A nanobody against a sponge death domain-containing protein

The target was a death domain-containing protein from Amphimedon queenslandica, possibly just one domain of it: PVESNNGTQIKQVNHQSSDKNLLDKEPKLKDLHRLFDSSAAHFLTIGTALDVEVDDLSHSEKSTSDKLRAVFKRWIDSNEGVTWRNALKVCEDYPEKFGKVKAGVDKFLESDRALKEYLK

The starting binder was a nanobody of 118 residues: QVQLVESGGGLVRPGGSLRLSCAASGSSISGFILGWYRQAPGKQRELVARILGEGLTEYADSVKGRFTISRDNAKNAVYLQMNSLKPEDTAVYYCNAYNPLRGGLDYWGQGTQVTVSS

Structure prediction before any mutation:
Amino acid sequence: PVESNNGTQIKQVNHQSSDKNLLDKEPKLKDLHRLFDSSAAHFLTIGTALDVEVDDLSHSEKSTSDKLRAVFKRWIDSNEGVTWRNALKVCEDYPEKFGKVKAGVDKFLESDRALKEYLK
Amino acid sequence: QVQLVESGGGLVRPGGSLRLSCAASGSSISGFILGWYRQAPGKQRELVARILGEGLTEYADSVKGRFTISRDNAKNAVYLQMNSLKPEDTAVYYCNAYNPLRGGLDYWGQGTQVTVSS
């Protein structure tokens, strides 16, 4: 009888899956607005960093929170580099303005809620 | 890189219990999504239970109320407590891990056999 006796256990199999990298997922407007709202006064910095038009917003009567929302909506609609990675890069490039925001984004992205929302 | 090794499988009669363990080495699994999958002969591998980084759990409908997944980040381990076992639970059980913030590589163990038979 043939022993298939090279009965070596199958070794661990590693799969590369870039679609499972949360940092490459497109942020939703509701999450960006909520997480950045405490720094809404810096909407011009955010818009400039994301290469989003902001000049008309500077003269608007809208609240800074509403202007921030408009910046993020323009960014999302641009389809240009719309990722959590790039949102975090804005925070990293301007830490005196967004240090607390970065901490909040990091905490959100580590949460089970974010994982369910973005990795389904 | 993470290596996963399952243990705790075996032969058990219907209604019995088993506890599966999965030991991880190489790197910390803190923050990883961890899961147990199973595959019976001739069937596709299916998710049994999953536990997220903060402890949220998800279960296949066929095992809800009978199986409990847990994690122990300090011991770099994930467990599956299987109660009220049925012949339909017979399969090879695989441990899975991946880190959704660091490039999404899935890590799989080699599997442990669970046989539920009279």
């Amino acid at each position: 009888p043939v022993e298939s006796n090279n009965g070596t256990q199958i070794k661990q199999v590693n799969h590369q899956s870039s679609d499972k990298n949360l940092l490459d997922k497109e942020p939703k407007l509701k999450d960006l607005h909520r997480l950045f709202d405490s720094s809404a006064a810096h909407f011009l910095t955010i818009g400039t960093a994301l290469d989003v038009e902001v000049d008309d917003l500077s003269h608007s009567e809208k609240s800074t929170s509403d202007k921030l929302r408009a910046v993020f909506k323009r960014w999302i609609d641009s389809n240009e580099g719309v990722t959590w990675r790039n949102a975090l890069k804005v925070c990293e490039d301007y830490p005196e303005k967004f240090g607390k925001v970065k901490a909040g984004v990091d905490k959100f992205l580590e949460s089970d809620r974010a994982l369910k929302e973005y990795l389904k | 890189q993470v290596q996963l090794v399952e243990s705790g499988g075996g032969l058990v009669r219907p209604g019995g219990s088993l506890r599966l363990s999965c030991a991880a080495s190489g790197s910390s699994i803190s923050g990883f999504i961890l899961g147990w999958y199973r595959q019976a002969p001739g069937k596709q591998r299916e998710l049994v239970a999953r536990i997220l980084g903060e402890g949220l759990t998800e279960y296949a409908d066929s095992v809800k109320g009978r199986f409990t997944i847990s994690r122990d980040n300090a011991k770099n381990a994930v467990y599956l407590q299987m109660n009220s076992l049925k012949p339909e639970d017979t399969a090879v059980y695989y441990c899975n891990a991946y880190n959704p913030l660091r490039g999404g590589l899935d890590y799989w163990g080699q599997g442990t056999q669970v046989t539920v038979s009279s």

Let's begin with the site, numbering each chain sequentially rather than by an antibody scheme. The binder's CDR2 gathered around target D112, while CDR1 touched nearby L115. CDR3 lay against the target's leucines L22, L23, L115 and L119, formed a salt bridge with K20, and ran alongside N14 to Q16. All structures and outcomes here were computed, and none was measured in an experiment. Every substitution was in the binder, and each variant was built from the best design so far.

1. Predicted effect on affinity of L101→W: strongly detrimental. In CDR3, the leucine had rested against target L22 and L23, and with tryptophan no reliable pose emerged. Both side chains are hydrophobic, so the likely trouble was fitting a broad, rigid ring into that space.

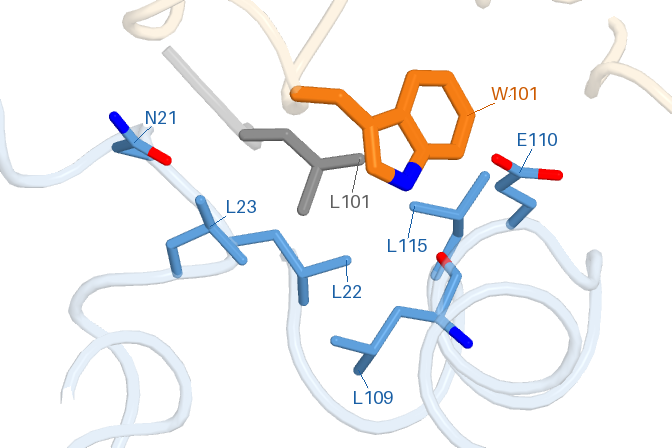
L101→W near target L22, L23 and L109, with the old side chain gray, the new one orange and target residues blue, as in all close-ups. Each close-up shows one of several predicted models, with close polar atoms joined by dashes; the text follows the consensus of the predictions, so the two can differ.

2. The L52→K variant's predicted affinity sank far below that of the starting design. This CDR2 leucine had touched target D112 and L115. Lysine might seem a good partner for an aspartate, but the complex could not be modelled with confidence, perhaps because a charge now sat against L115.

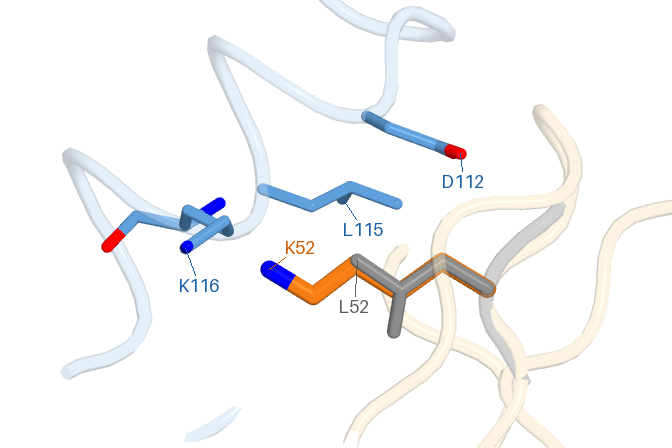
L52→K near target D112, L115 and K116, with the variant laid onto the earlier pose.

3. The modelled effect of L52→F + G53→T + G104→S on binding was about neutral. Phenylalanine kept the leucine's contacts and reached target K116. Threonine retained the backbone hydrogen bond to target D112 and added bonding to that residue and to the E110 backbone, while S104 in CDR3 only grazed the target. These extra contacts brought no net gain, and the starting design stayed.

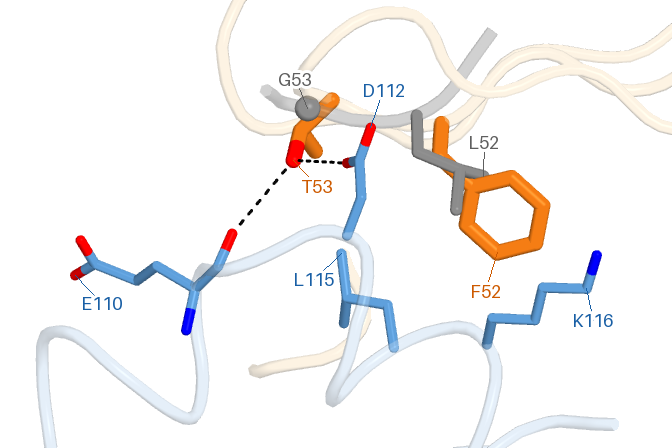
L52→F and G53→T beside target E110, D112, L115 and K116.

4. L56→R versus the best design so far, in predicted binding: a large advantage to the existing design. This CDR2 leucine had leaned on target D112 while hydrogen-bonding to it through the backbone. The arginine variant had no dependable pose. Target R113 and K116 lie nearby and may have repelled it.

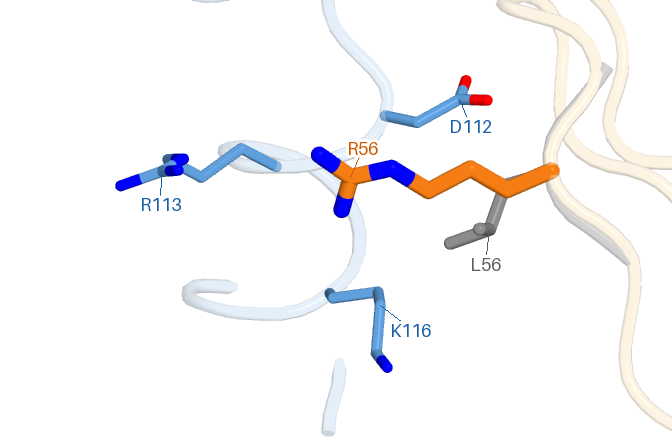
L56→R near target D112, R113 and K116, with the variant laid onto the earlier pose.

5. Expected effect on affinity of G104→R + D106→G: strongly detrimental. Binder G104 had only brushed the target, but binder D106 had supplied the salt bridge to target K20 and a backbone pairing with H15. No convincing complex remained. Removing an acid and adding a base near a lysine could both be costly, and this variant could not separate them.

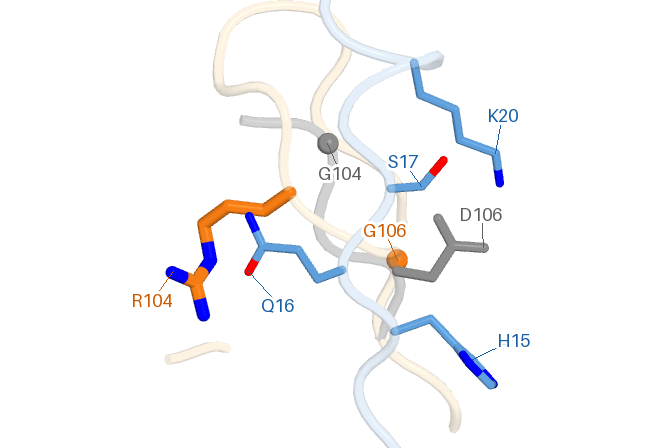
G104→R and D106→G near target H15, S17 and K20, with the variant laid onto the earlier pose.

6. The L56→D + D106→N variant's predicted affinity fell below the best design so far. An acid replaced the leucine lying on target D112, inviting repulsion, and a neutral amide replaced the charged partner of target K20. Either could explain the loss, and the pose was too uncertain to tell.

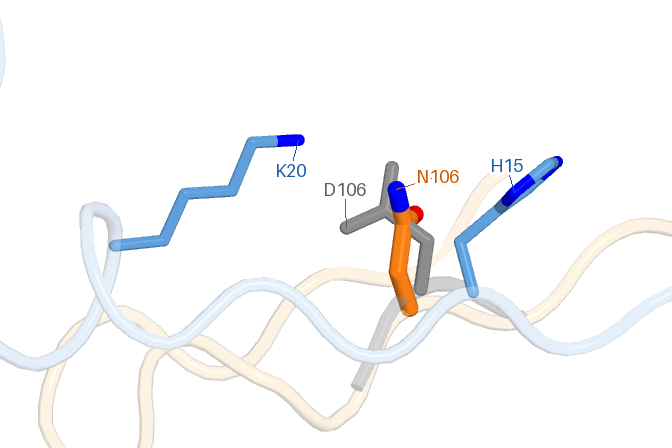
D106→N near target H15 and K20, with the variant laid onto the earlier pose.

7. The computed effect of E54→A on binding was severely detrimental. This CDR2 glutamate sat close to the like charge of target D112, which might look like a flaw. But it also pressed against S111 and D112 and hydrogen-bonded to the D112 backbone. Alanine left no trustworthy pose, suggesting that those contacts outweighed the repulsion.

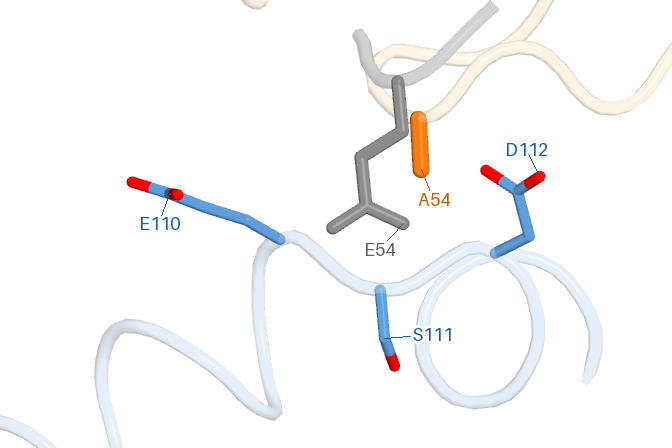
E54→A beside target E110, S111 and D112.

8. I33→V + G103→R versus the best design so far, in predicted binding: roughly a tie. The shorter valine in CDR1 nearly lost touch with target L115. In CDR3, arginine replaced a lightly touching glycine and formed a salt bridge with target D24, though close to the positive R85. The pose moved, and gains and losses may have cancelled. Neither substitution was kept.

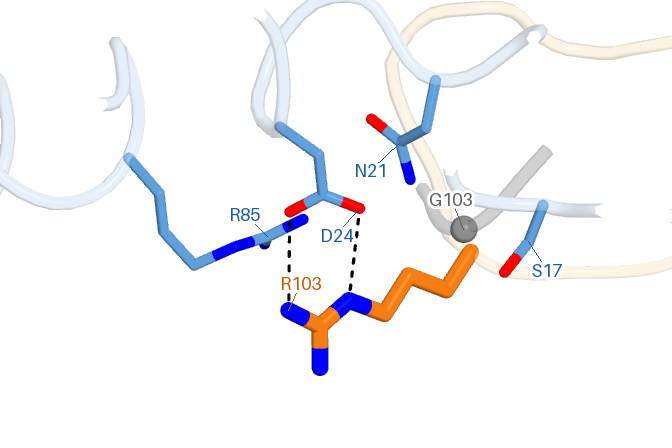
G103→R among target N21, D24 and R85.

9. Predicted effect on affinity of G53→L + Y98→W + N99→S: beneficial. L53 preserved the backbone bond to target D112 and added hydrophobic contact with L115. In CDR3, W98 lay against target K20 as tyrosine had, but also bonded to its backbone and reached L119. S99 contributed little direct contact, and binder L101 now touched target E110. Fuller coverage of the target's leucines plausibly helped, though no substitution can be credited alone. All three were carried forward.

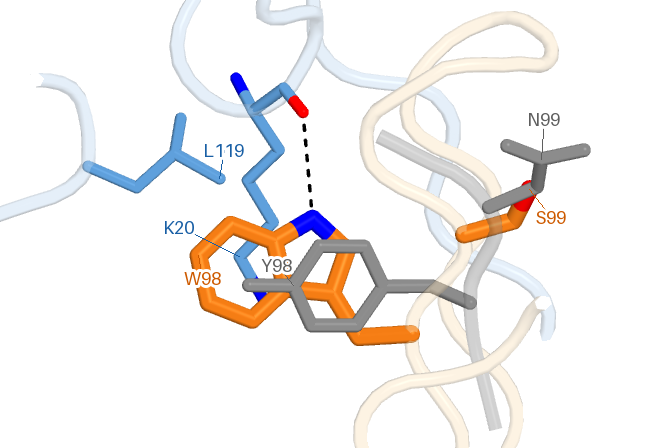
Y98→W and N99→S beside target K20 and L119.

10. The L53→K + Y107→W variant's predicted affinity dropped far below this new best design. Lysine put a charge where leucine had covered target L115, and tryptophan enlarged the CDR3 ring that had rested on target N14. With no reliable pose, the cause stayed open.

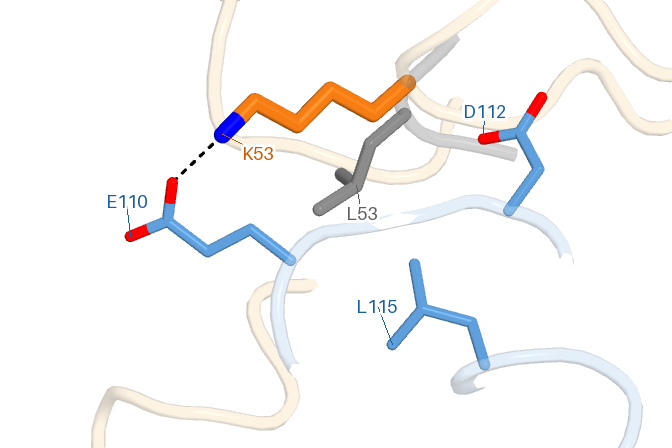
L53→K near target E110, D112 and L115.

11. The modelled effect of L52→M + E54→R + Y107→R on binding was strongly detrimental. The variant altered two residues contacting target D112 and the one on N14, and it could not be placed confidently. Losing E54 is a reasonable suspect, given the alanine result, but it was not isolated here.

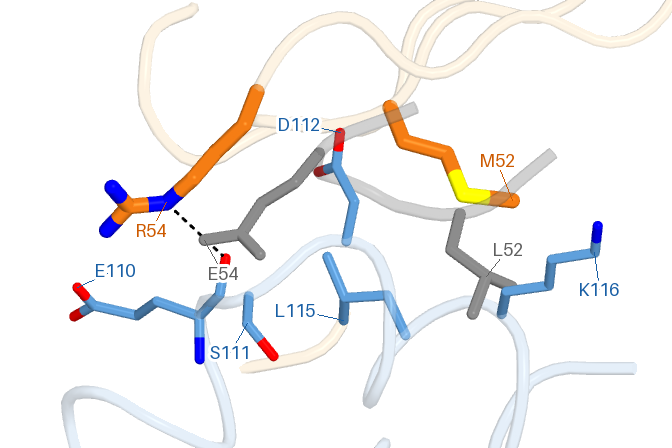
E54→R and L52→M near target S111, D112 and L115.

12. L52→T + P100→T versus the best design so far, in predicted binding: a large advantage to the existing design. L52 had touched target D112, while P100 in CDR3 had covered target L115 and L119 and paired with the L22 backbone. No credible pose emerged. Threonines offer a more polar surface, and losing proline may also have loosened the loop.

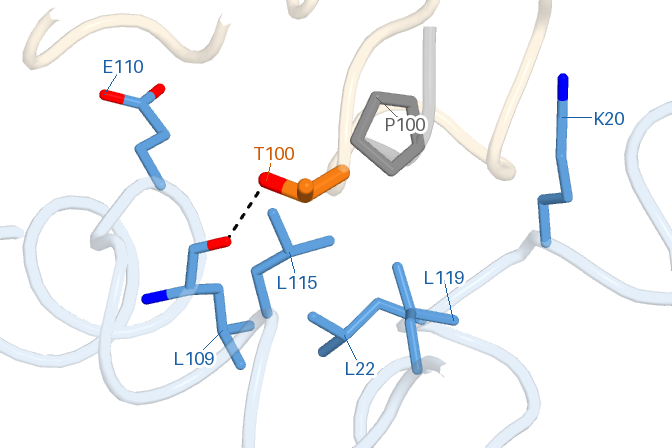
P100→T near target L22, L115 and L119.

13. Expected effect on affinity of D106→N alone: detrimental. Asparagine has nearly the shape of aspartate without the charge. It lost the salt bridge to target K20 and only skimmed N14. The binder shifted, and its W98 lost the bond to the K20 backbone. This was our clearest evidence that the charge at binder position 106 mattered.

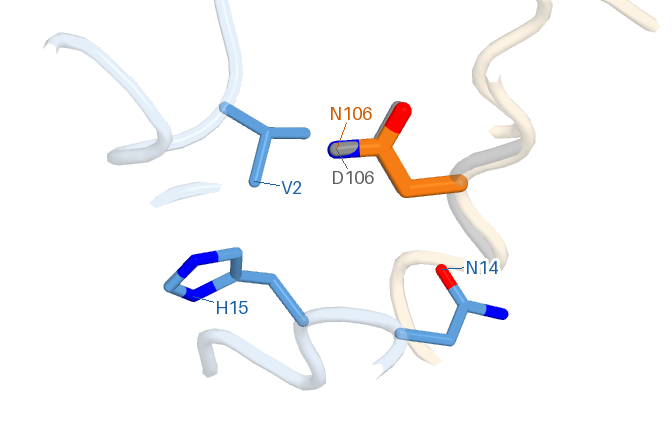
D106→N near target V2, N14 and H15, with the old binder laid onto the new pose.

14. The L52→F + E58→D + G104→Y variant's predicted affinity slipped below the best design so far. F52 extended its contacts from target D112 to L115 and K116. Also in CDR2, D58 turned a glancing contact with K116 into a salt bridge, while Y104 settled on target Q16. Each looked useful, so the contacts did not explain the loss.

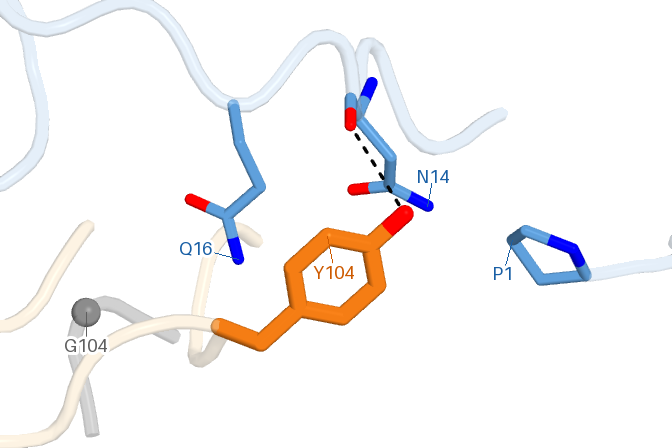
G104→Y near target P1, N14 and Q16, with the old binder laid onto the new pose.

15. The computed effect of L105→I + Y107→R on binding was roughly neutral. In CDR3, isoleucine lay on target Q16 just as leucine had. Arginine gave up the tyrosine's contact with target N14, and the pose shifted. That contact appeared dispensable, but the variant was not adopted.

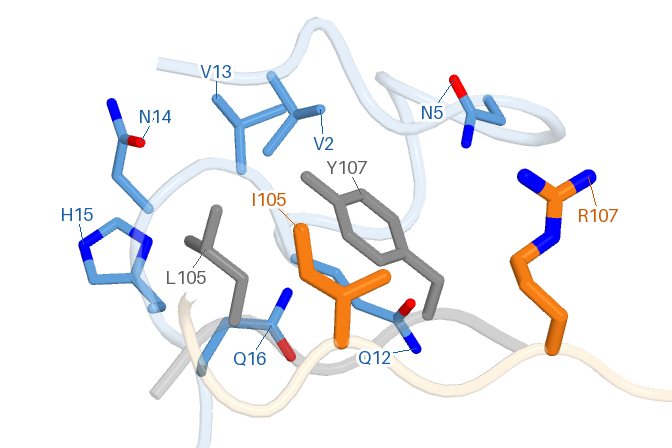
L105→I and Y107→R near target Q12, N14 and Q16.

16. G104→E + Y107→Q versus the best design so far, in predicted binding: advantage to the variant. Glycine had brushed the target around K20 and tyrosine had touched N14, yet neither replacement made a lasting contact. The pose moved, and binder W98 lost its bond to the target K20 backbone. The contacts did not account for the gain. Both substitutions were kept.

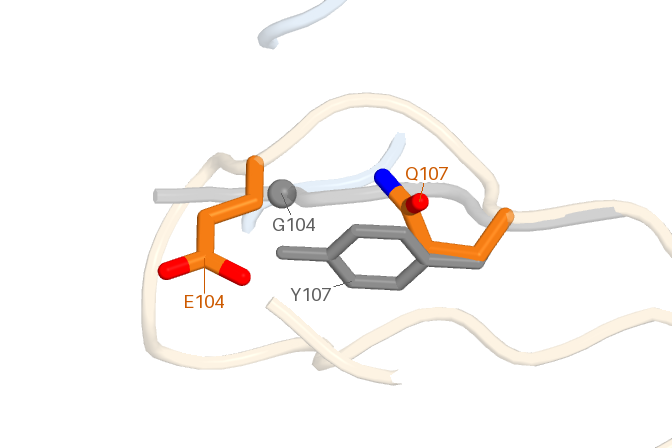
G104→E and Y107→Q, with the old binder laid onto the new pose and no target residue close enough to draw.

17. Predicted effect on affinity of G103→P: beneficial. Glycine had hardly touched target N21, whereas proline sat against L23, and the binder repositioned. Its framework Y37 and CDR2 R50 now hydrogen-bonded to target D19, and its N96 to K20. In exchange, binder P100 lost its backbone pairing with target L22, and L101 left L22 and L23. Proline restricts the backbone and may have steadied CDR3 in this arrangement. It was carried forward.

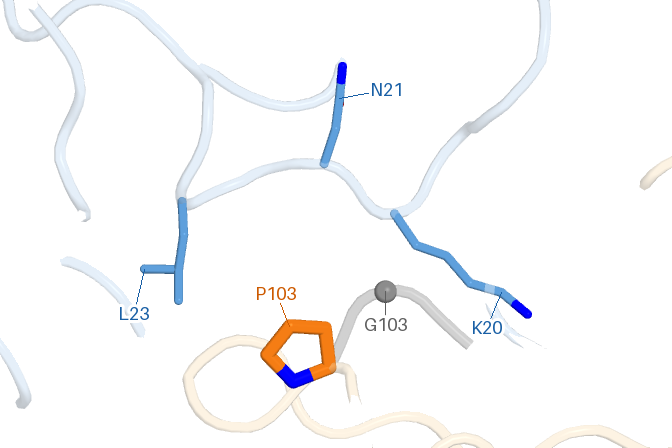
G103→P beside target K20, N21 and L23.

18. The Q107→Y variant's predicted affinity rose above the best design so far, and the original tyrosine was restored. Neither residue held a steady target contact in this pose, so the interface offered no explanation. An indirect effect on the base of CDR3 is possible.

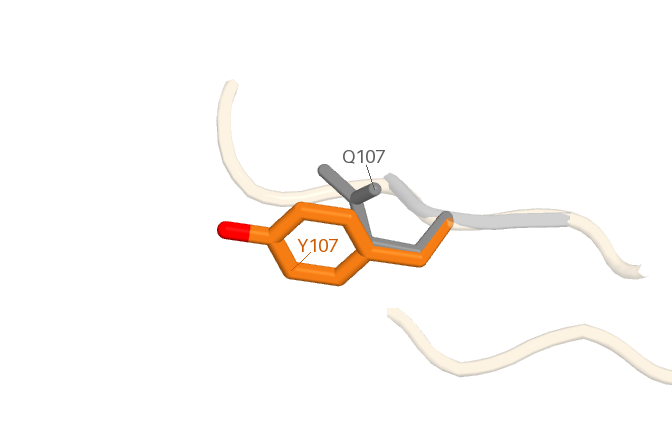
Q107→Y, with the old binder laid onto the new pose and no target residue close enough to draw.

That last variant was the best overall, with a confidently modelled interface and predicted binding far better than the start. It carried G53→L + Y98→W + N99→S + G103→P + G104→E: QVQLVESGGGLVRPGGSLRLSCAASGSSISGFILGWYRQAPGKQRELVARILLEGLTEYADSVKGRFTISRDNAKNAVYLQMNSLKPEDTAVYYCNAWSPLRPELDYWGQGTQVTVSS

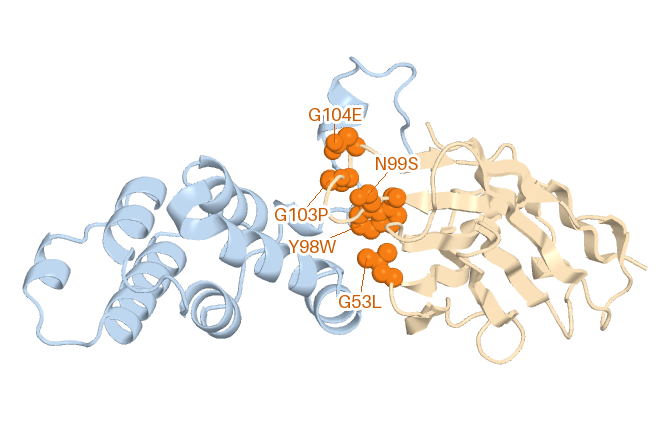
The final complex, with the target pale blue, the binder pale orange and side chains that differ from the start as orange spheres.

So what does this target want? The predictions favor a CDR2 whose backbone, from positions 53 to 56, hydrogen-bonds to target D112, with glutamate at 54 and leucines at 52, 53 and 56. They favor nonpolar cover for target L115 from binder I33, L52 and P100, and a leucine at 101, which ended against target D106, L109 and E110. Around target K20, they favor an aspartate at binder 106 for the salt bridge and an aromatic ring at 98 that also reaches L119. Proline at 103 was preferred to glycine and brought in the bonds from binder Y37, R50 and N96 to target D19 and K20. Tyrosine was preferred to glutamine at 107, despite its lack of steady contact.

The predictions argue against positive side chains at 52 or 56, trimming E54, tryptophan at 101 and neutralizing binder D106. They also warn against judging a design by its added contacts, since new hydrogen bonds and salt bridges often came with no predicted gain.